# Editing a minibinder against a DUF4362 domain-containing protein

The target is a DUF4362 domain-containing protein from Bacillales.

Target sequence: MKKGFLLILLAIFLSACNPVKDSDLVIEQEEIITNSEKFEAFIENLNNGKEDKIRIVRRTTEGDPIFDTLDYNGENITYTHDNSHDKYADSSKGTQSGTCENIDNEQSENERIYRLSGCSSEIGKYFELEVSD

Starting binder sequence: MDEKFIKVLEEFKKKYPKIKKEVTAVMAKFYEIKNVEELTEREIREELKKYGVEDSVEVFYIIRLLKRYGPEKALKRLARIL

The two are predicted to dock like this:
Amino acid sequence: MKKGFLLILLAIFLSACNPVKDSDLVIEQEEIITNSEKFEAFIENLNNGKEDKIRIVRRTTEGDPIFDTLDYNGENITYTHDNSHDKYADSSKGTQSGTCENIDNEQSENERIYRLSGCSSEIGKYFELEVSD
Amino acid sequence: MDEKFIKVLEEFKKKYPKIKKEVTAVMAKFYEIKNVEELTEREIREELKKYGVEDSVEVFYIIRLLKRYGPEKALKRLARIL
Repeated sequence: MKKGFLLILLAIFLSACNPVKDSDLVIEQEEIITNSEKFEAFIENLNNGKEDKIRIVRRTTEGDPIFDTLDYNGENITYTHDNSHDKYADSSKGTQSGTCENIDNEQSENERIYRLSGCSSEIGKYFELEVSD
Repeated sequence: MDEKFIKVLEEFKKKYPKIKKEVTAVMAKFYEIKNVEELTEREIREELKKYGVEDSVEVFYIIRLLKRYGPEKALKRLARIL
């Protein structure tokens, strides 16, 4: 076996071991605990028509990551929900996507709640992000 | 037991008429459960599946609401997005 082929196989396996990236916005207990400034920047870029992309991570009770990606291309937002790493998901495991026109927000008690609006798919209405005052 | 469930279900349906009956039924079932926040996602997912609620995005959102707020306040939050 060529040594170069073995190194390529090992690199492939290593890339599959940690699906959460340092650049991700990690949420715990419905609070953004890493990279929170990226959400504020995303909202600013969206309001200015400037392309931006963020990935938000929540964990199941069992510790598996669930990914919500917002990808603004300058015209609309592609929302992608990815539960492919959820070991206890059943036949609905995988990714689902839809496009949305905007992100709206409202003040609720001590929190500002962000939701997608103008969505082509029903899944968009289930995106919800709380930011504490 | 069945009478309490039916009463709670009818009250929830009256208060939140736009919410799918399957979701309302699950919330009514969990209404009497002490410490619902301690249930696993698997346990909640199985109950939702039993009532025909299987979309992964919707299910994950419902689980988050239920564990954070309990069944009645989860229904209130759900009603806001309809």

All structures and binding changes here are computed predictions, and none is confirmed by measurement.

## D55R + S56D + E58R + R77M

Predicted binding after D55R + S56D + E58R + R77M is far worse than that of the starting design, which remains the current lead. The variant has no reliable pose, so only the old contacts can guide us. Binder D55 and S56 hydrogen-bond to target Q96, binder E58 to target Y126, and binder R77 forms salt bridges with target E128 and E130. Reversing charges near Q96 and Y126 while removing those bridges may be too much disruption at once.

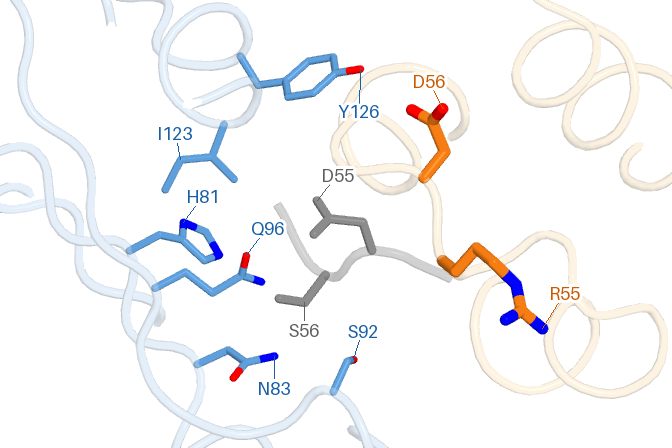
D55R and S56D, laid onto the earlier pose near target S92, Q96 and Y126, with old side chains gray, new ones orange and target residues blue. Throughout, dashed lines are the polar contacts of just the one model drawn; the discussion ignores those that don't recur across predictions.

## M1P + S56P + E58Q

Variant M1P + S56P + E58Q is predicted to bind more loosely than the current lead and is dropped. Binder position 1 has no lasting contact either way. P56, at the start of helix 4, rests against target S92 and Q96 but cannot make serine's hydrogen bond, while Q58 keeps the bond to target Y126. Binder R64 and R68 also lose their bonds to the target backbone, so the cost may lie away from the edited sites.

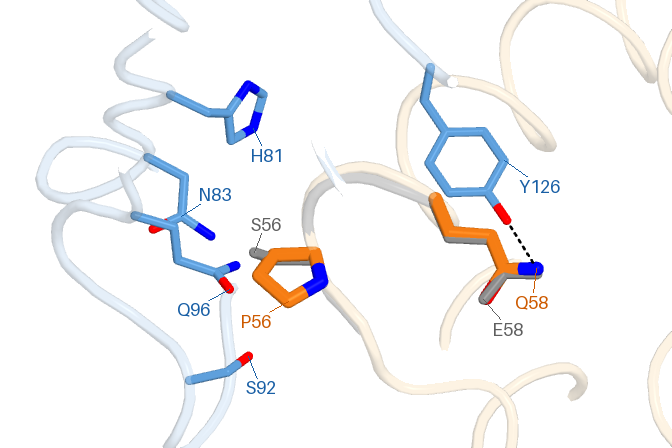
S56P and E58Q beside target S92, Q96 and Y126.

## R42L + R64D + R77E

Against the current lead, R42L + R64D + R77E gives much weaker predicted binding, and no dependable pose emerges. In the lead, binder R42 lies against target Y88, binder R64 pairs with target E30, and binder R77 with target E128 and E130. The edits at 64 and 77 aim acids at acids, which plausibly turns attraction into repulsion.

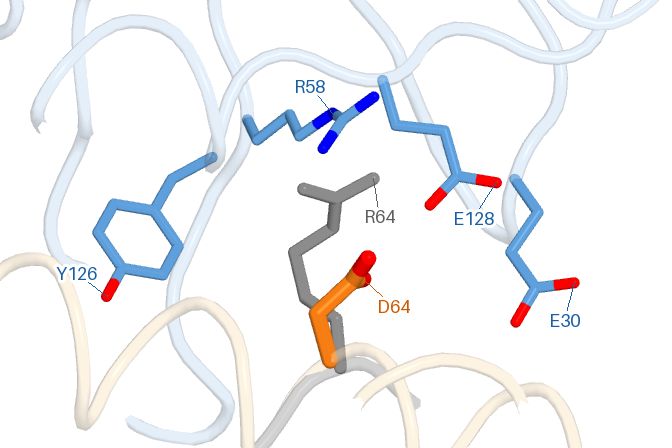
R64D among target E30, R58, Y126 and E128.

## R45M + E58R + R77M + R80N

The R45M + E58R + R77M + R80N complex is modelled as far less tight than the current lead. Its pose is unresolved. Methionine cannot replace the salt bridges from binder R45, in helix 3, to target D86, or from binder R77, in helix 5, to target E128 and E130. Removing binder R80 might ease repulsion from target R115, but any such benefit is hidden.

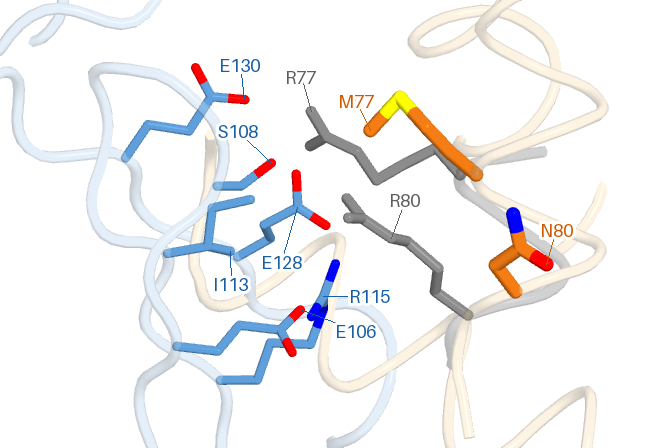
R77M and R80N, laid onto the earlier pose near target R115, E128 and E130.

## E41D + R45K + E58Q

The prediction is that E41D + R45K + E58Q greatly strengthens binding, and this variant becomes the current lead. Binder E41 leans on target T60. The shorter D41 also nestles against target T61, hydrogen-bonding to its side chain and backbone, although target E62 is still a nearby like charge. Binder K45 keeps the bridge to target D86 but gives up the bond to Y88's backbone, and binder Q58 touches target Y126 without a hydrogen bond. The new bonds at D41 are the likeliest explanation, though that edit is not tested alone.

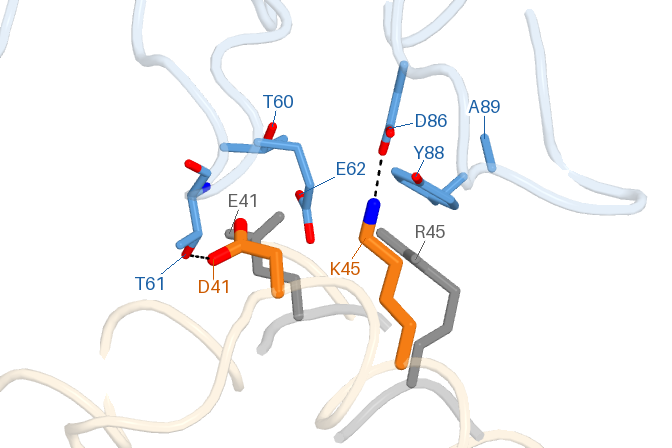
E41D and R45K beside target T60, T61, E62, D86 and Y88.

## D41S + S56L + Y61M

The computed outcome for D41S + S56L + Y61M, relative to the current lead, is a large loss. No trustworthy pose is found. Serine may be too short to reproduce binder D41's bonds to target T61, and leucine cannot make binder S56's bond to target Q96. Methionine lacks the ring and hydroxyl with which binder Y61 meets target Y126, R115 and E128.

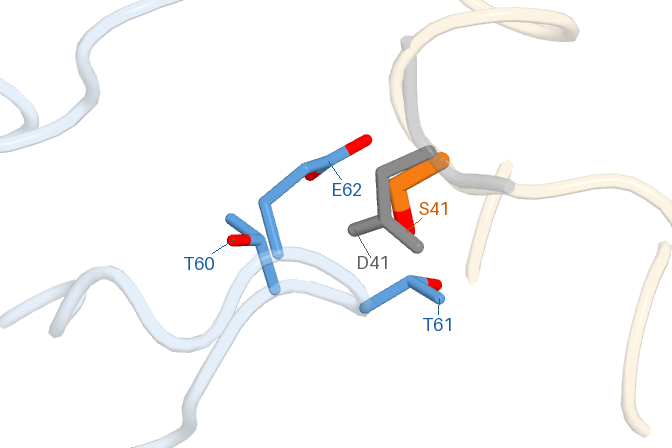
D41S, laid onto the earlier pose near target T60, T61 and E62.

## K45M + R64Q + R68L

Binding after K45M + R64Q + R68L is expected to be far worse than that of the current lead, and the binder cannot be placed with confidence. Each edit removes a positive charge that pairs with the target: K45 with D86, R64 with E30, and R68 with E111 and E130. Neutral side chains probably leave these acids without adequate partners.

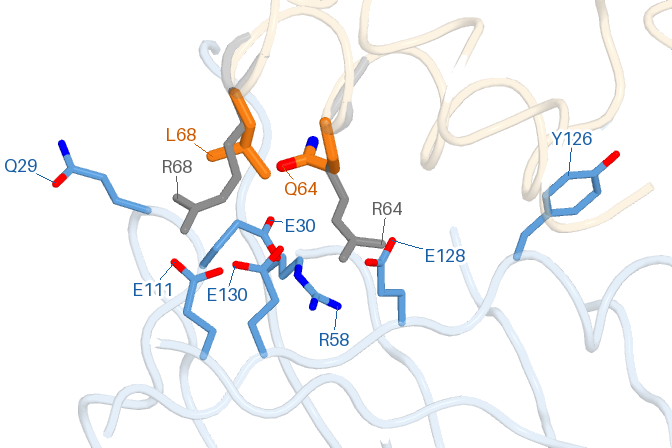
R64Q and R68L, laid onto the earlier pose near target E30, E111, E128 and E130.

## D41E + K67Y + R68I + I81V

Variant D41E + K67Y + R68I + I81V is predicted to be much looser than the current lead. Binder E41 keeps only part of the hydrogen bonding to target T61, and binder Y67 touches that threonine where lysine bonded to it. Binder I68 still meets target E30 but cannot bridge to E111 or E130. The smaller binder V81 no longer reaches target K125 or Y126. The loss seems spread across polar bonds and packing.

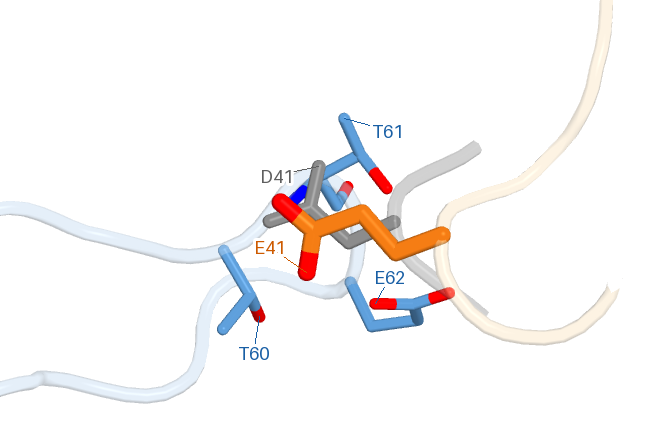
D41E beside target T60, T61 and E62.

## K45F + Q58Y + K67S

Compared with the current lead, K45F + Q58Y + K67S is far weaker in the prediction. Binder F45 forfeits the bridge to target D86 and only grazes Y88, so its ring seems to earn little. Binder Y58 sits against target Y126 as glutamine did, while binder S67 loses the bond to target T61. Binder S56 and V57 also lose contact with target Q96.

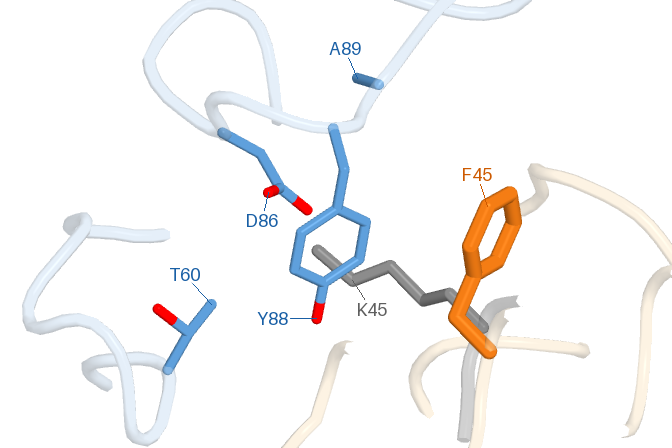
K45F near target D86 and Y88.

## V36R + D41Y + Q58E + F60D

The V36R + D41Y + Q58E + F60D complex is computed to bind less tightly than the current lead. Binder position 36 stays off the interface, and E58 restores a hydrogen bond to target Y126. Binder Y41 still touches target T60 and T61 but lacks aspartate's side-chain bonds. Binder F60, in helix 4, fits against target R58, I66 and H81. Its replacement keeps only H81, with a new hydrogen bond, and brings negative charge near target D86. That bond may be poor compensation for the ring.

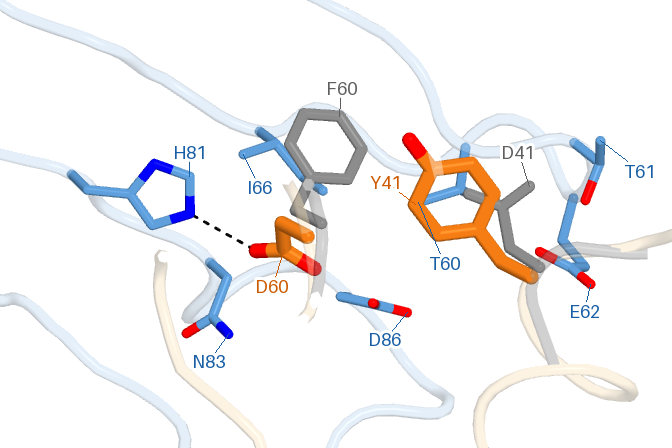
D41Y and F60D near target T61, I66, H81 and D86.

## E54T + D55Q + S56P + L82A

E54T + D55Q + S56P + L82A is expected to strengthen binding, and it takes over as the current lead. The contacts do not readily explain why. Binder T54 loses a backbone bond to target S92, Q55 keeps the bond to target Q96, and P56 trades hydrogen bonds for packing against both. Binder position 82 only brushes target K125 before and after.

Proline may stiffen the start of helix 4, and removing two acids may suit this acid-rich target. However, S56P also appears in an earlier variant with weaker predicted binding, so it cannot claim the gain.

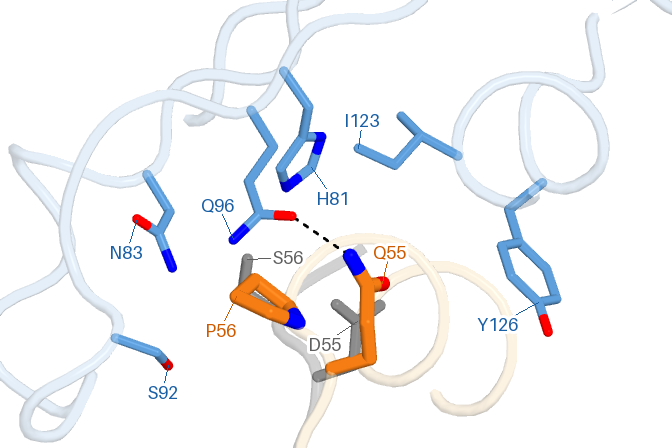
D55Q and S56P beside target S92 and Q96.

## K45R + F60N + R68K

For K45R + F60N + R68K, the predicted outcome against the current lead is a loss. Binder R45 and K68 preserve their salt bridges. Binder N60 hydrogen-bonds to target H81 but lets go of target R58 and I66, and nearby binder R64 loses its links to target E30 and E128. The missing ring is again a suspect, though the accompanying edits may contribute.

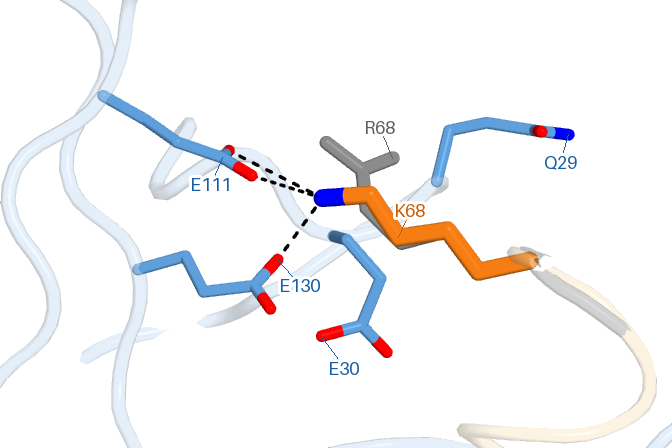
R68K among target Q29, E30, E111 and E130.

## K45N + Y61R + R77F + I81L

Modelled binding after K45N + Y61R + R77F + I81L is much worse than that of the current lead. Binder N45 and F77 make no stable contact, abandoning the bridges to target D86, E128 and E130. Binder R61 keeps touching target Y126 but loses E128, a reminder that opposite charges pair only when geometry allows. Binder L81 slips off target Y126 and scarcely reaches K125, suggesting that isoleucine's shape matters.

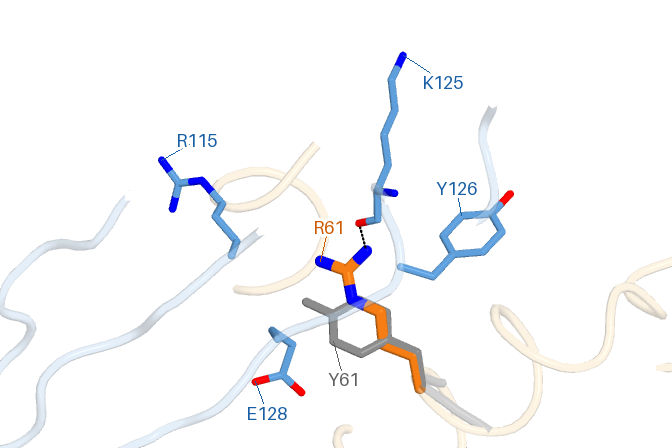
Y61R near target R115, Y126 and E128.

## R42E + K45R + F60Q + R80Q

Variant R42E + K45R + F60Q + R80Q is predicted to be a looser binder than the current lead. Binder E42 retains the backbone bond to target E62 and the contact with Y88, and binder R45 still pairs with target D86. The clearer losses are binder Q60, which touches only target H81, and binder Q80, which gives up the lead's salt bridge to target E106.

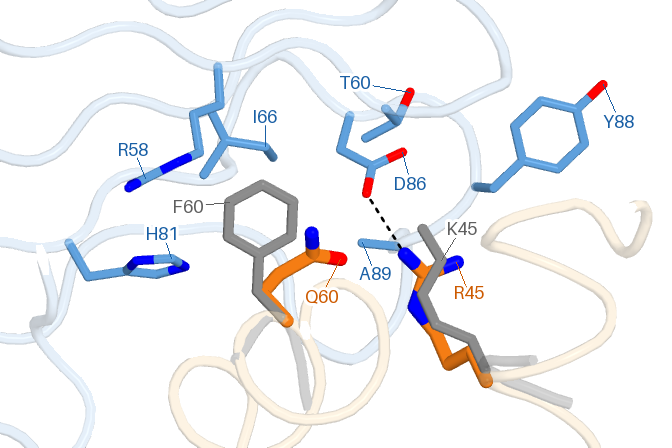
F60Q and K45R near target R58, I66, H81 and D86.

## L39F + P56E + K67G

Set beside the current lead, L39F + P56E + K67G has weaker computed binding. The edits at binder positions 39 and 67 remove only faint contacts with target T61. Binder E56 leaves target S92 and Q96 to hydrogen-bond with H81 and N83, while binder Q55 loses its bond to Q96. The shift may unsettle this end of helix 4, and glycine at 67 could make the helix less stable.

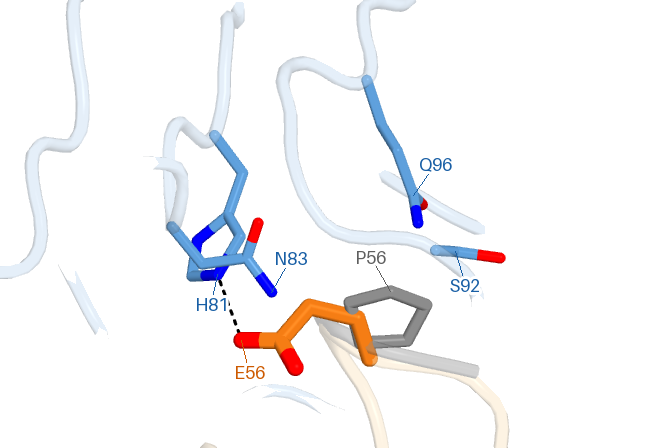
P56E among target H81, N83, S92 and Q96.

## R42E + V57N + R64V + Y69E

The R42E + V57N + R64V + Y69E complex is predicted to bind far less tightly than the current lead, with no credible pose. In the lead, binder V57 tucks among target Y79, H81, Q96, I123 and Y126, a largely hydrophobic pocket where asparagine would probably be uncomfortable. Binder V64 cannot pair with target E30, and binder E69 would put an acid where tyrosine bonds to target E130.

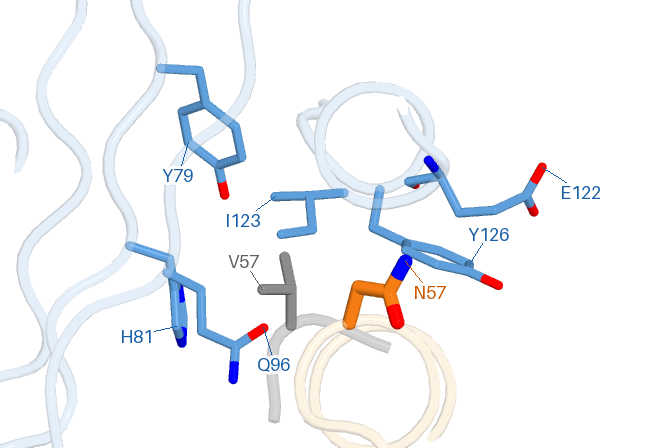
V57N, laid onto the earlier pose near target Y79, H81, I123 and Y126.

## D41A + K45D + Q58N + R64Q

The prediction for D41A + K45D + Q58N + R64Q is that it sharply weakens binding relative to the current lead. The pose is again uncertain. Binder A41 has no polar side chain to offer target T61, and binder D45 would face target D86 with the same charge. Binder N58 may fall short of target Y126, while binder Q64 cannot form the bridge to target E30.

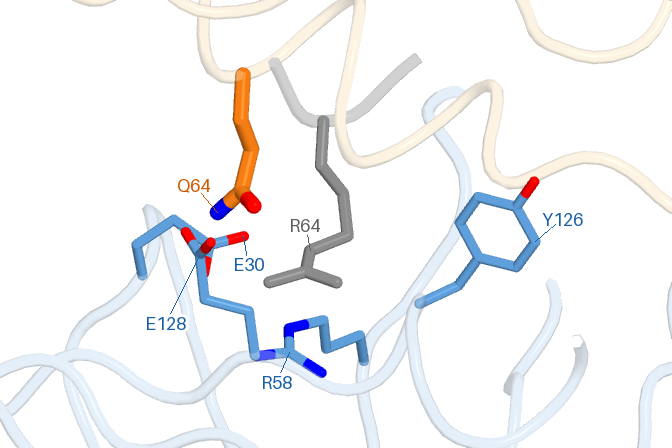
R64Q near target E30, R58 and E128.

## What the predictions favor

The best design carries E41D + R45K + E54T + D55Q + S56P + E58Q + L82A. Its modelled interface is confident, and its predicted binding is far better than that of the start.

Final binder sequence: MDEKFIKVLEEFKKKYPKIKKEVTAVMAKFYEIKNVEELTDREIKEELKKYGVTQPVQVFYIIRLLKRYGPEKALKRLARIA

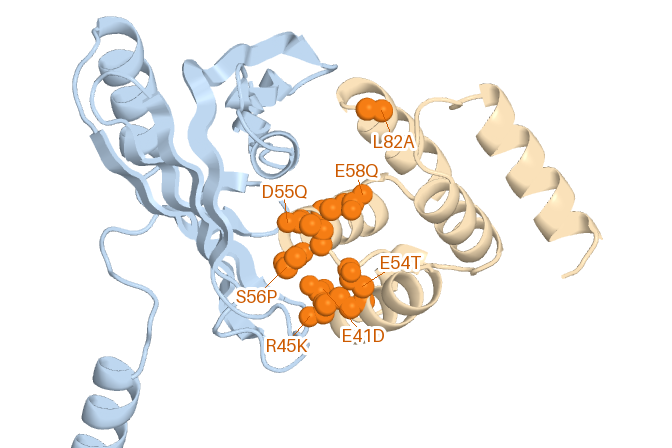
The final complex, with the target pale blue, the binder pale orange and side chains that differ from the start as orange spheres.

Because every variant combines edits, preferences at single positions are inferences. The predictions favor a hydrophobic center on binder helix 4: a compact V57 in the pocket by target I123 and Y126, an aromatic F60 against target R58, I66 and H81, and Y61 against target Y126 and E128. Binder I81 extends this packing to target K125.

Around that center, they favor positive binder side chains facing target acids: K45 to D86, K49 to D90, R64 to E30, R68 to E111 and E130, R77 to E128 and E130, and R80 to E106. They also favor a short aspartate at binder position 41 to bond with target T61. Binder Q55, P56 and Q58 fit beside target Q96, S92 and Y126, though their individual value is unclear.

The predictions argue against neutral or acidic replacements at binder positions 45, 64, 68 and 77, and against polar residues at 57 and 60, even when these offer a new hydrogen bond.